Designing a minibinder against UbiT from Neiella

The starting design is an 80-residue minibinder whose two helices lie against a largely helical, hydrophobic surface of its target, the ubiquinone biosynthesis accessory factor UbiT from Neiella. All structures and binding effects described here are computed, not measured.

Target: MLKSILHRAVMQAPKVLRLPIQTLPFHWYSRPLQLALQQLLQEQLADGELDFLEQRTLQVDVSDLSLSFIITLTDEQLQVLPPSVDADVVFAGESADLLLVAARRTDPDTLFFRRKLSISGDTELGLAAKNMLDAVDWEQLPKLLITMLDKTAALVEQAQLAEQSSTSQAQSAQA

Starting binder: SRRRRIQAYVANFFKFLLAPIALQALNRARRRLRERRDDDDEDDEEELEALEELIEEVEELYAFHFSAFARAVAEVEADQ

Computed backbone of the complex, before any changes:
């Protein structure tokens, strides 16, 4: 009896301790994102393949985390800026799908085909942004982080399989 | 050194980010399991309990990695 009440109190404590990324000061996450993007895209930067971002804005929306930021190119350096309603191109997806791409478990083209990733705005900029995503070298991440990515991706995949099974049963029961 | 602190900052940000990503997927699985669950089915009850234990473990990791990330931010800002 009291065990159930105590269990619910423990379950609520993580929600209080869970800090949504959007409540953090923007510069807490904009700087590590900028440094990571610079490293992951360093060859494309050197080859001029990211020049389409000069004086243009590519917004990234990670919808389930309410995390949004703009990528732009200024003076041959990638910059991460706060989101804007006026971005030239918007790339949107959920965090699990982006994680699986970074862990090389899912091909981005498959996610675009399934409408799990989307790009909207200027058509030519949208194609260039898709090509930029395809060119990211995820192996440039630190090896310890790659290991943690792989473990987390395995967990996310198991959760997604369980979710799909539960969704199918719920839909059948409702029918 | 400053370079090492910047590297720790980047690494700790992404370590911190992994837990909420996992929790979003796990919470969706928990929600779907709760929607279909049959209290008389022992397999459903065991699956839900295992999932809830896993979520608690990931929430503890989230708090730990947030603390490490917040310390990394403070170290970088102090070195201005």
């Amino acid at each position: 009896m009291l065990k159930s009440i105590l269990h619910r109190a423990v379950m609520q404590a993580p929600k209080v301790l869970r800090l949504p990324i959007q409540t953090l000061p923007f510069h807490w996450y904009s700087r590590p994102l900028q440094l990571a993007l610079q490293q992951l895209l360093q060859e494309q930067l050197a080859d001029g393949e990211l020049d389409f971002l000069e004086q243009r804005t590519l917004q990234v929306d990670v919808s389930d985390l309410s995390l949004s930021f703009i990528i732009t190119l200024t003076d041959e350096q990638l910059q991460v800026l706060p989101p804007s309603v006026d971005a030239d191109v918007v790339f949107a997806g959920e965090s699990a799908d982006l994680l699986l791409v970074a862990a090389r478990r899912t091909d981005p083209d498959t996610l675009f085909f399934r409408r799990k990733l989307s790009i909207s705005g200027d058509t030519e900029l949208g194609l260039a942004a898709k090509n930029m995503l395809d060119a990211v070298d995820w192996e440039q991440l630190p090896k310890l982080l790659i290991t943690m990515l792989d473990k987390t991706a395995a967990l996310v995949e198991q959760a997604q399989l369980a979710e799909q099974s539960s969704t199918s049963q719920a839909q059948s029961a409702q029918a | 050194s400053r370079r090492r602190r910047i590297q720790a900052y980047v690494a700790n940000f992404f370590k911190f980010l992994l837990a909420p990503i996992a929790l979003q997927a796990l919470n969706r699985a928990r929600r779907r399991l709760r929607e279909r669950r049959d209290d008389d089915d022992e397999d459903d009850e065991e699956e839900l309990e295992a999932l809830e234990e896993l979520i608690e473990e990931v929430e503890e990791l989230y708090a730990f990695h947030f603390s490490a990330f917040a310390r990394a931010v403070a170290e970088v800002e102090a070195d201005q």

The binder's first helix makes most of the contacts, running from the target's Pro32 and Leu33 past Met148 to Glu163. Its second helix covers the target's Trp28. Each step mutates the binder, starting from the running best, and is judged against that design.

Step 1 is I21S, at an isoleucine resting on the target's Ser95 and Leu99. The result is a predicted loss. Serine keeps Ser95 but loses Leu99, probably because it is too small and polar to cover a leucine.

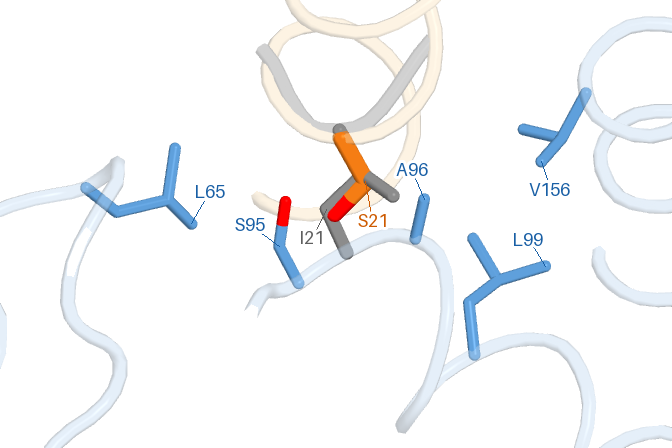
I21S near the target's Ser95 and Leu99, with the old side chain gray, the new one orange and target residues blue. In every panel, a dashed line is a polar contact in that particular model; the discussion ignores those that don't recur across predictions.

Step 2 combines R30N, L54A, F66S and F69Y. Arg30 has no steady partner, Leu54 touches the target's Leu155, and both phenylalanines meet its Trp28, with Phe66 also reaching Leu19. The set is expected to hurt. Ser66 and Tyr69 form hydrogen bonds to the target's backbone, but Ser66 leaves Trp28 and Ala54 leaves Leu155. Lost hydrophobic cover may outweigh the new bonds.

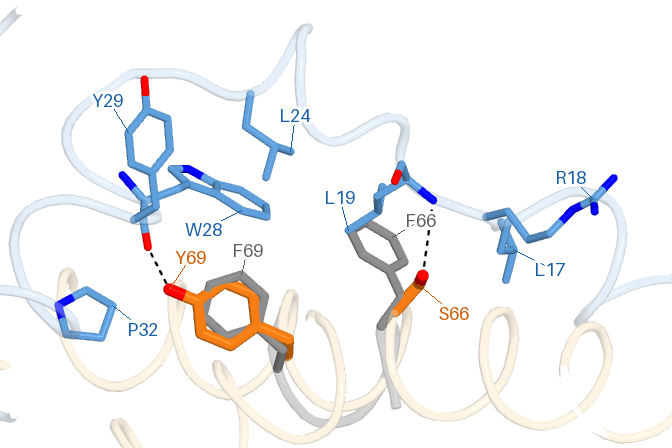
F66S and F69Y around the target's Leu19 and Trp28.

Step 3, A11I, replaces an alanine with no steady target contact. It brings a predicted gain and becomes the running best. Ile11 only grazes the target's Leu144, so extra nonpolar surface at the interface edge is a tentative explanation.

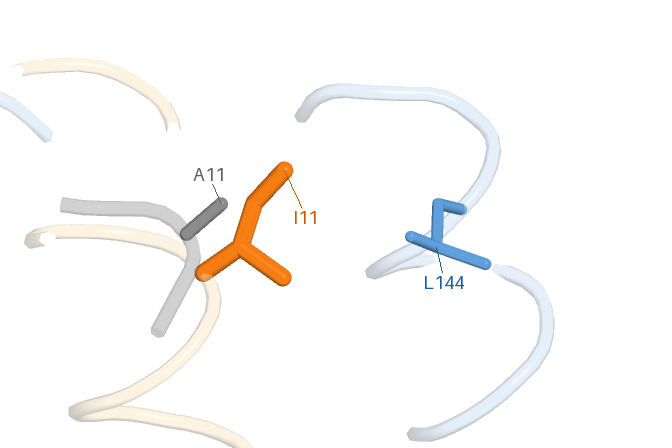
A11I beside the target's Leu144.

Step 4 makes F16L, L17I, L18I and Q24E. Phe16 lies on the target's Ile21 and Leu24, Leu17 brushes its Ile21 and Leu65, Leu18 meets its Met148 and Thr152, and Gln24 hydrogen-bonds to its Asp64 backbone. A large predicted loss follows. Both isoleucines make contacts, but the pose shifts, Glu24 leaves Asp64, and the binder's Arg28 loses its salt bridge to the target's Glu94. Branching close to the backbone may change how the helix seats, though no mutation is isolated.

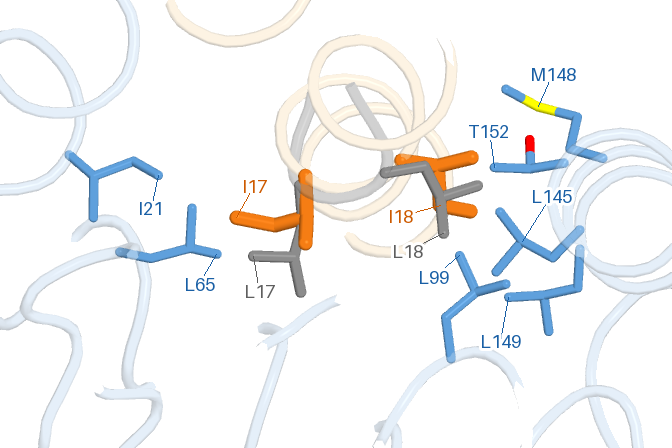
L17I and L18I among the target's Ile21, Leu65, Met148 and Thr152.

In step 5, E47I replaces a glutamate that just reaches the target's Ser166. This is expected to hurt badly. Ile47 has no steady partner, and the contacts do not explain so large an effect.

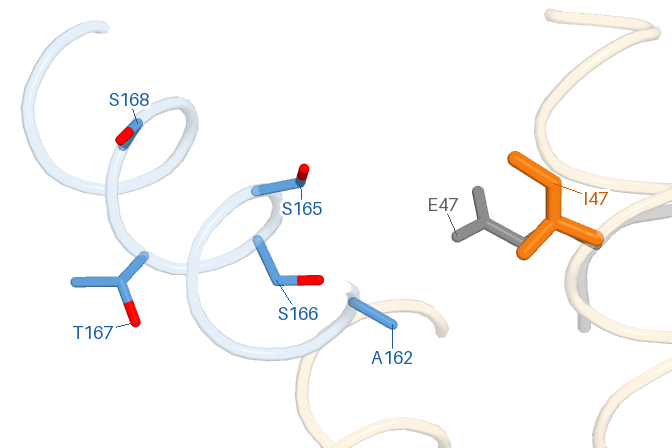
E47I near the target's Ser165 and Ser166.

Step 6 is R28P, at an arginine that pairs with the target's Glu94 and lies against its Glu163. The outcome is a predicted loss. Proline gives up the salt bridge and only skims Glu163. It also lacks the backbone NH that a helix needs, so charge and helix shape may both matter.

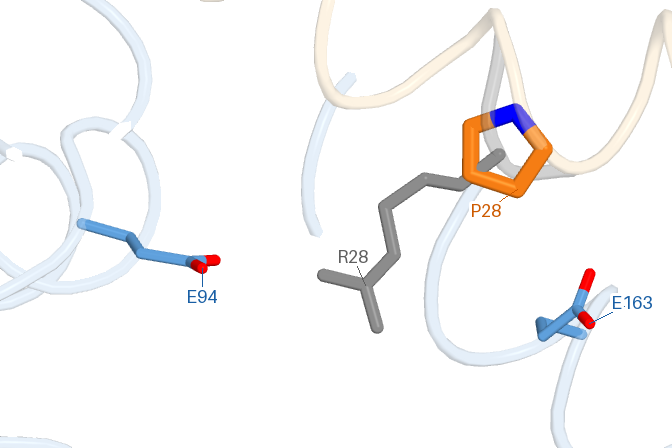
R28P with the target's Glu94 and Glu163.

Step 7 joins F13I, I21K, A25E and Q80N. Phe13 sits against the target's Tyr29, Pro32 and Leu33, Ile21 against its Ser95 and Leu99, and Ala25 against its Val156, while Gln80 brushes its Arg31. The predicted loss is large, and the variant cannot be placed on the target with confidence. Putting charges against nonpolar residues is a plausible cause, as is removing the aromatic ring.

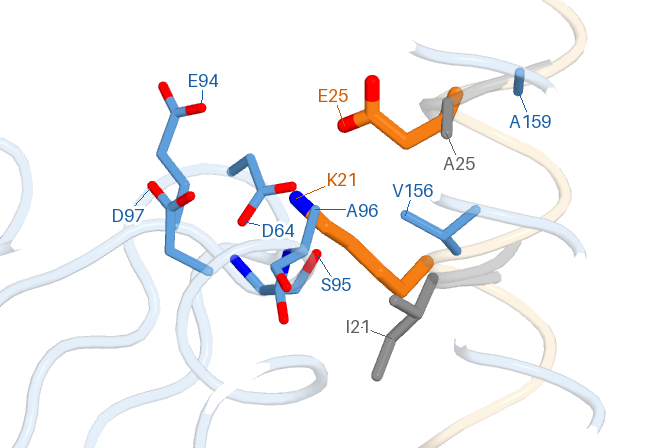
I21K and A25E laid onto the earlier design's pose, near the target's Ser95 and Val156.

Step 8 tries F14V, V58M, Y62M and F69W. Phe14 spans the target's Leu33, Ala36 and Leu145, Val58 grazes its Leu155, Tyr62 hydrogen-bonds to its Leu19 backbone, and Phe69 rests on its Trp28. Together they are expected to hurt considerably. Trp69 spreads onto the target's Leu24 and Tyr29, but Val14 keeps only Leu145, Met58 has no steady partner, and Met62 lacks the hydrogen bond. Broader contact at one site apparently cannot offset the other changes.

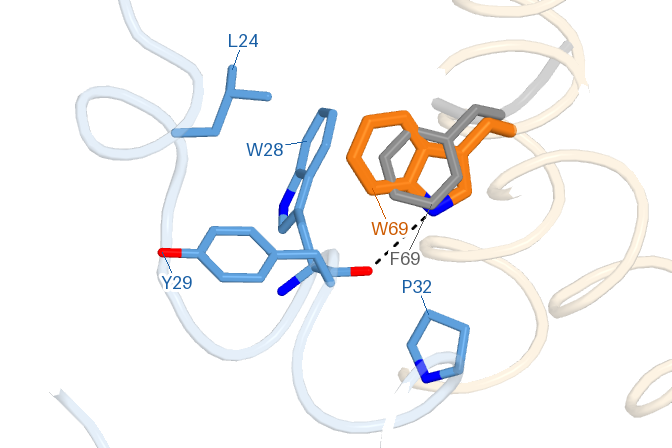
F69W beside the target's Leu24, Trp28 and Tyr29.

Step 9 brings I6L, E47I, L54K and S67R. Ile6, Glu47 and Leu54 lightly touch the target's Leu35, Ser166 and Leu155, respectively, and Ser67 has no steady partner. The combination is expected to help, and all four mutations enter the running best. Lys54 lies against Leu155, presumably through its nonpolar stem, Leu6 brushes the target's Arg31, and the binder's Ile11 settles on the target's Leu145. Ile47 and Arg67 make no steady contact. No mutation can take the credit alone, and since E47I by itself gives a large predicted loss, its effect seems to depend on context.

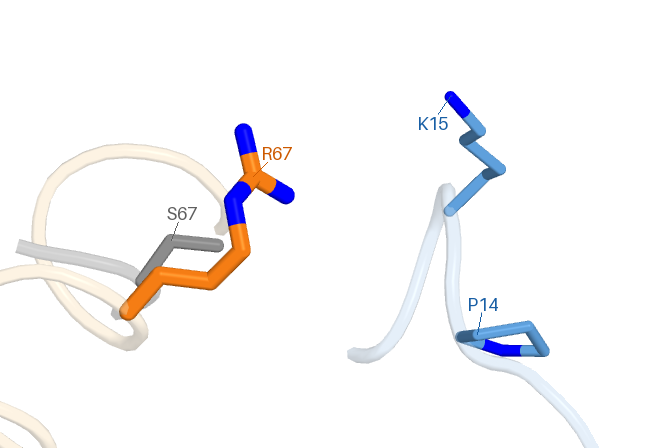
S67R near the target's Pro14 and Lys15.

Step 10, Y9E, changes a tyrosine that hydrogen-bonds to the backbone of the target's His27 and Trp28 and leans on its Arg31 and Pro32. Predicted binding is about the same, so the mutation is not kept. Glu9 forms a salt bridge with Arg31, which may compensate for the tyrosine's contacts.

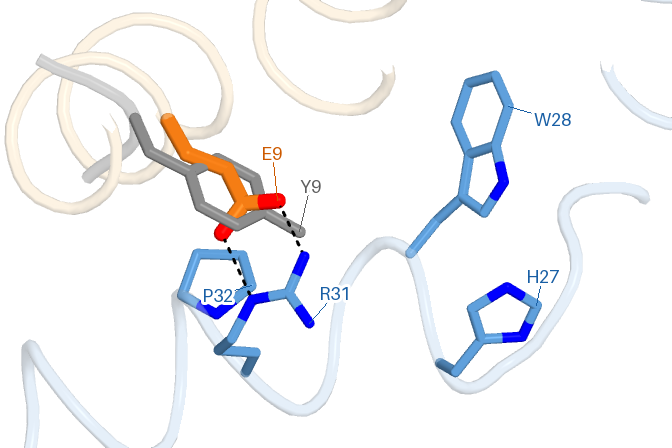
Y9E with the target's His27, Trp28, Arg31 and Pro32.

Step 11 is R5L, where the arginine has no steady target contact. The prediction hardly moves and Arg5 stays. Leucine finds no partner either, as fits a position outside the interface.

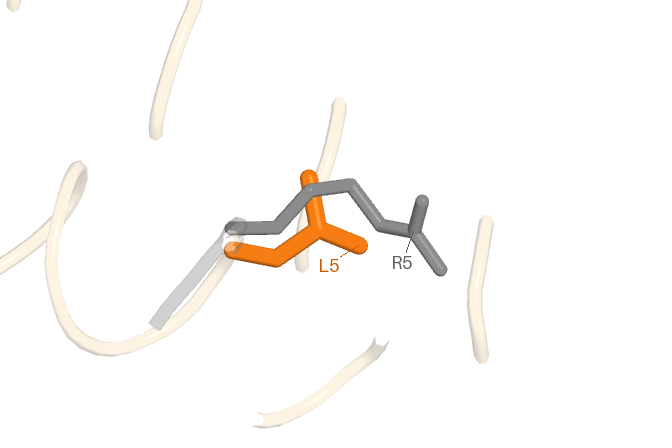
R5L, with no target residue close enough to be drawn.

Step 12 combines P20K, D43V, D44E and F66W. Pro20 grazes the target's Leu65, neither aspartate has a steady partner, and Phe66 covers the target's Leu24 and Trp28. No real change is predicted, and the running best stands. Lys20 hydrogen-bonds to the target's Leu19 backbone and Trp66 extends to its Val10 and Leu17. The binder meanwhile loses contacts with the target's Arg18, so the changes may cancel.

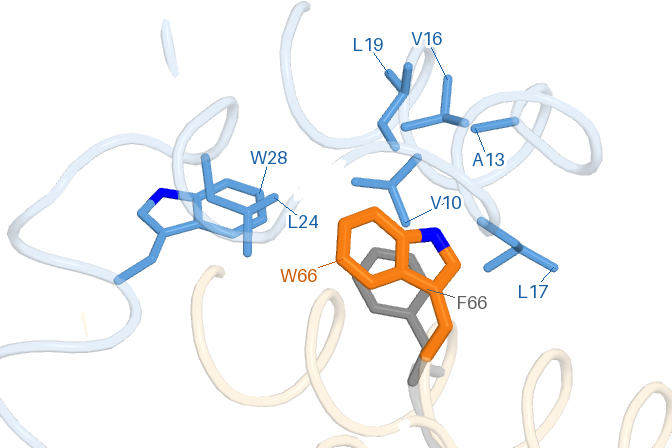
F66W among the target's Val10, Leu17, Leu24 and Trp28.

In step 13, D43E lengthens an aspartate with no steady contact. It is expected neither to help nor to hurt, and is set aside. Glu43 keeps the charge and just reaches the target's Gln169, probably too lightly to matter.

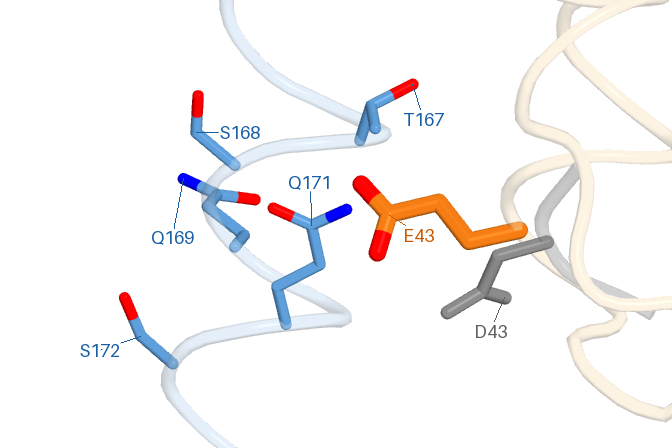
D43E near the target's Gln169.

Step 14 makes F14L, F16L, P20G and A29P. Phe14 meets the target's Leu33, Ala36 and Leu145, Phe16 its Ile21 and Leu24, Pro20 the edge of its Leu65, and Ala29 its Ala159. The prediction is level and nothing is kept. Both leucines make less contact, while Pro29 adds the target's Ala162 and Glu163, perhaps in compensation. F16L is therefore unlikely to explain step 4 alone.

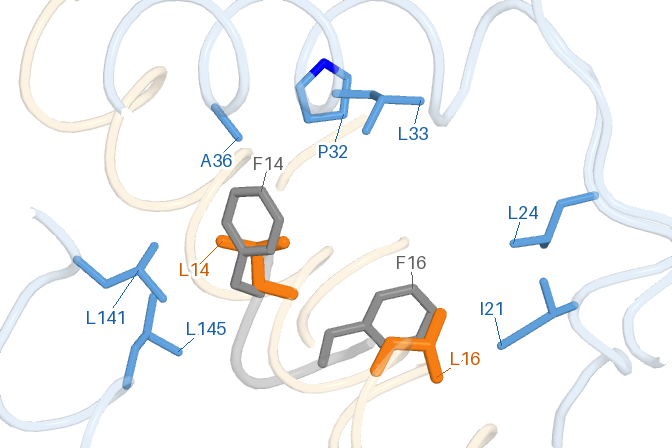
F14L and F16L near the target's Ile21, Leu24, Leu33 and Leu145.

Step 15 tries Y9L, K15L, I21T and Q24E. Tyr9 contacts the target's His27, Trp28, Arg31 and Pro32, Lys15 its Met148, Ile21 its Ser95 and Leu99, and Gln24 its Asp64. Predicted binding again holds steady, leaving the running best in place. Leu9 loses the hydrogen bonds, Leu15 stays on Met148, and Glu24 puts a like charge beside Asp64. Unlike serine, Thr21 still reaches Leu99, suggesting that its methyl group supplies enough nonpolar surface.

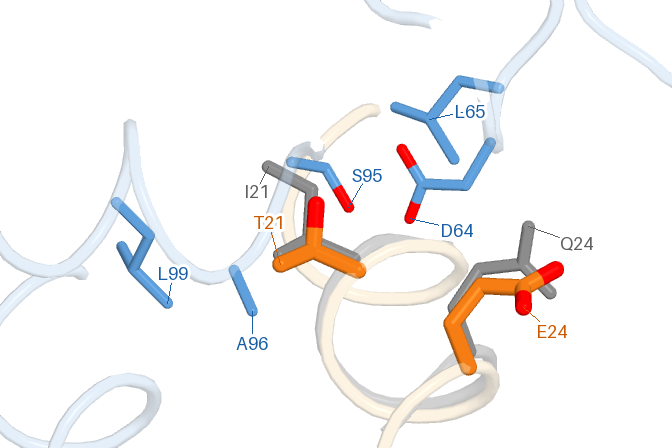
I21T and Q24E near the target's Asp64, Ser95 and Leu99.

Step 16, E59D, shortens a glutamate lying against the target's Arg18. The effect is predicted to be neutral, and Glu59 stays. Asp59 forms a salt bridge with Arg18, but such pairs compete with water and may add little.

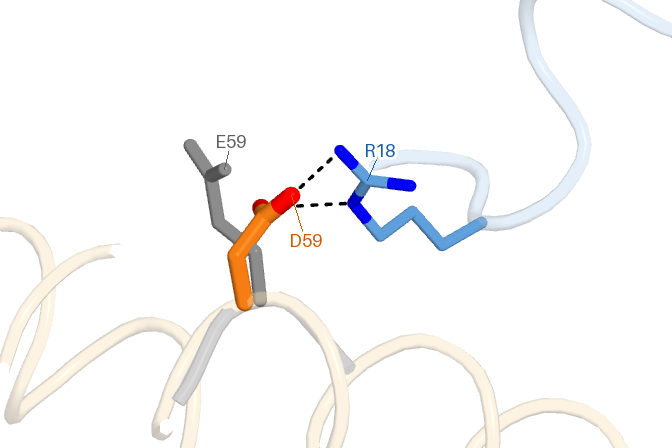
E59D beside the target's Arg18.

Step 17 combines V10I and A29L with the reversions I11A and R67S. Val10 touches the target's Pro32 and Leu35, Ala29 its Ala159 and Ile11 its Leu145, while Arg67 has no steady partner. This gives a predicted loss. Leu29 adds the target's Ala162 and Glu163, but Ile10 loses Pro32 and Ala11 only skims Leu145. That agrees with step 3, although the reversion is not isolated here.

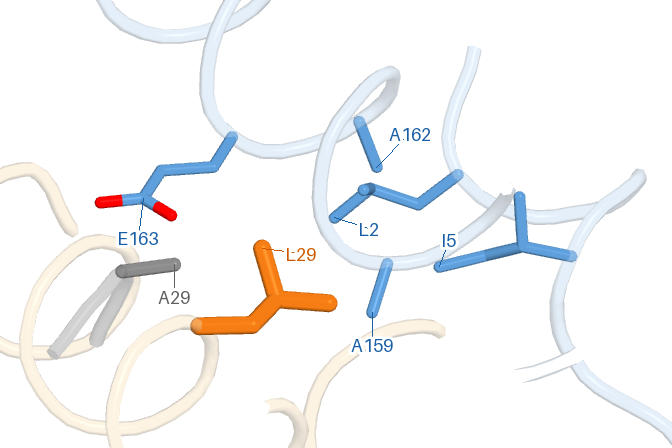
A29L near the target's Ala159, Ala162 and Glu163.

The best design overall comes from step 9 and carries I6L, A11I, E47I, L54K and S67R. It has a confidently modelled interface and a predicted gain over the start.

Final binder: SRRRRLQAYVINFFKFLLAPIALQALNRARRRLRERRDDDDEDDEEILEALEEKIEEVEELYAFHFRAFARAVAEVEADQ

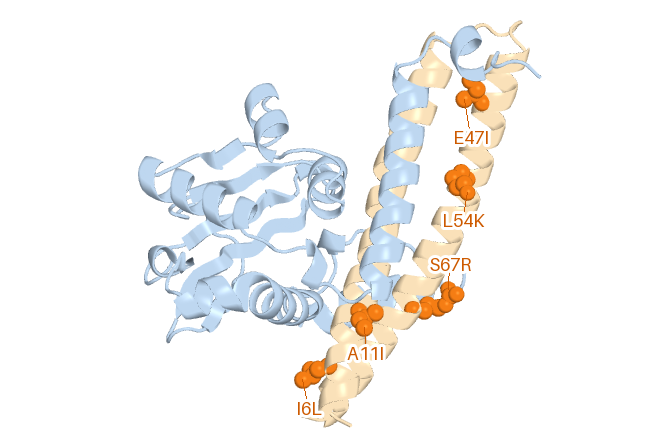
The final complex, with the target pale blue, the binder pale orange and side chains that differ from the start as orange spheres.

Against this target, the predictions favor a continuous nonpolar face on the binder's first helix. Val10, Phe13 and Phe14 cover the target's Pro32 to Ala36, Leu18 meets its Met148 and Thr152, and Ala25 sits on its Val156. Position 11 does better with isoleucine than alanine, and position 21 appears to need enough nonpolar bulk to reach the target's Leu99. On the second helix, the favored design keeps aromatics at 66 and 69 over the target's Trp28, and Tyr62 bonded to its Leu19 backbone.

Binder positions 5, 9, 43 and 59 tolerate the changes tried, and new salt bridges at 9 and 59 bring no predicted gain. The predictions argue against serine at 21, proline at 28 and E47I on its own. On weaker evidence from combined mutations, they also discourage charges at 21 and 25, isoleucines at 17 and 18, valine at 14 and serine at 66.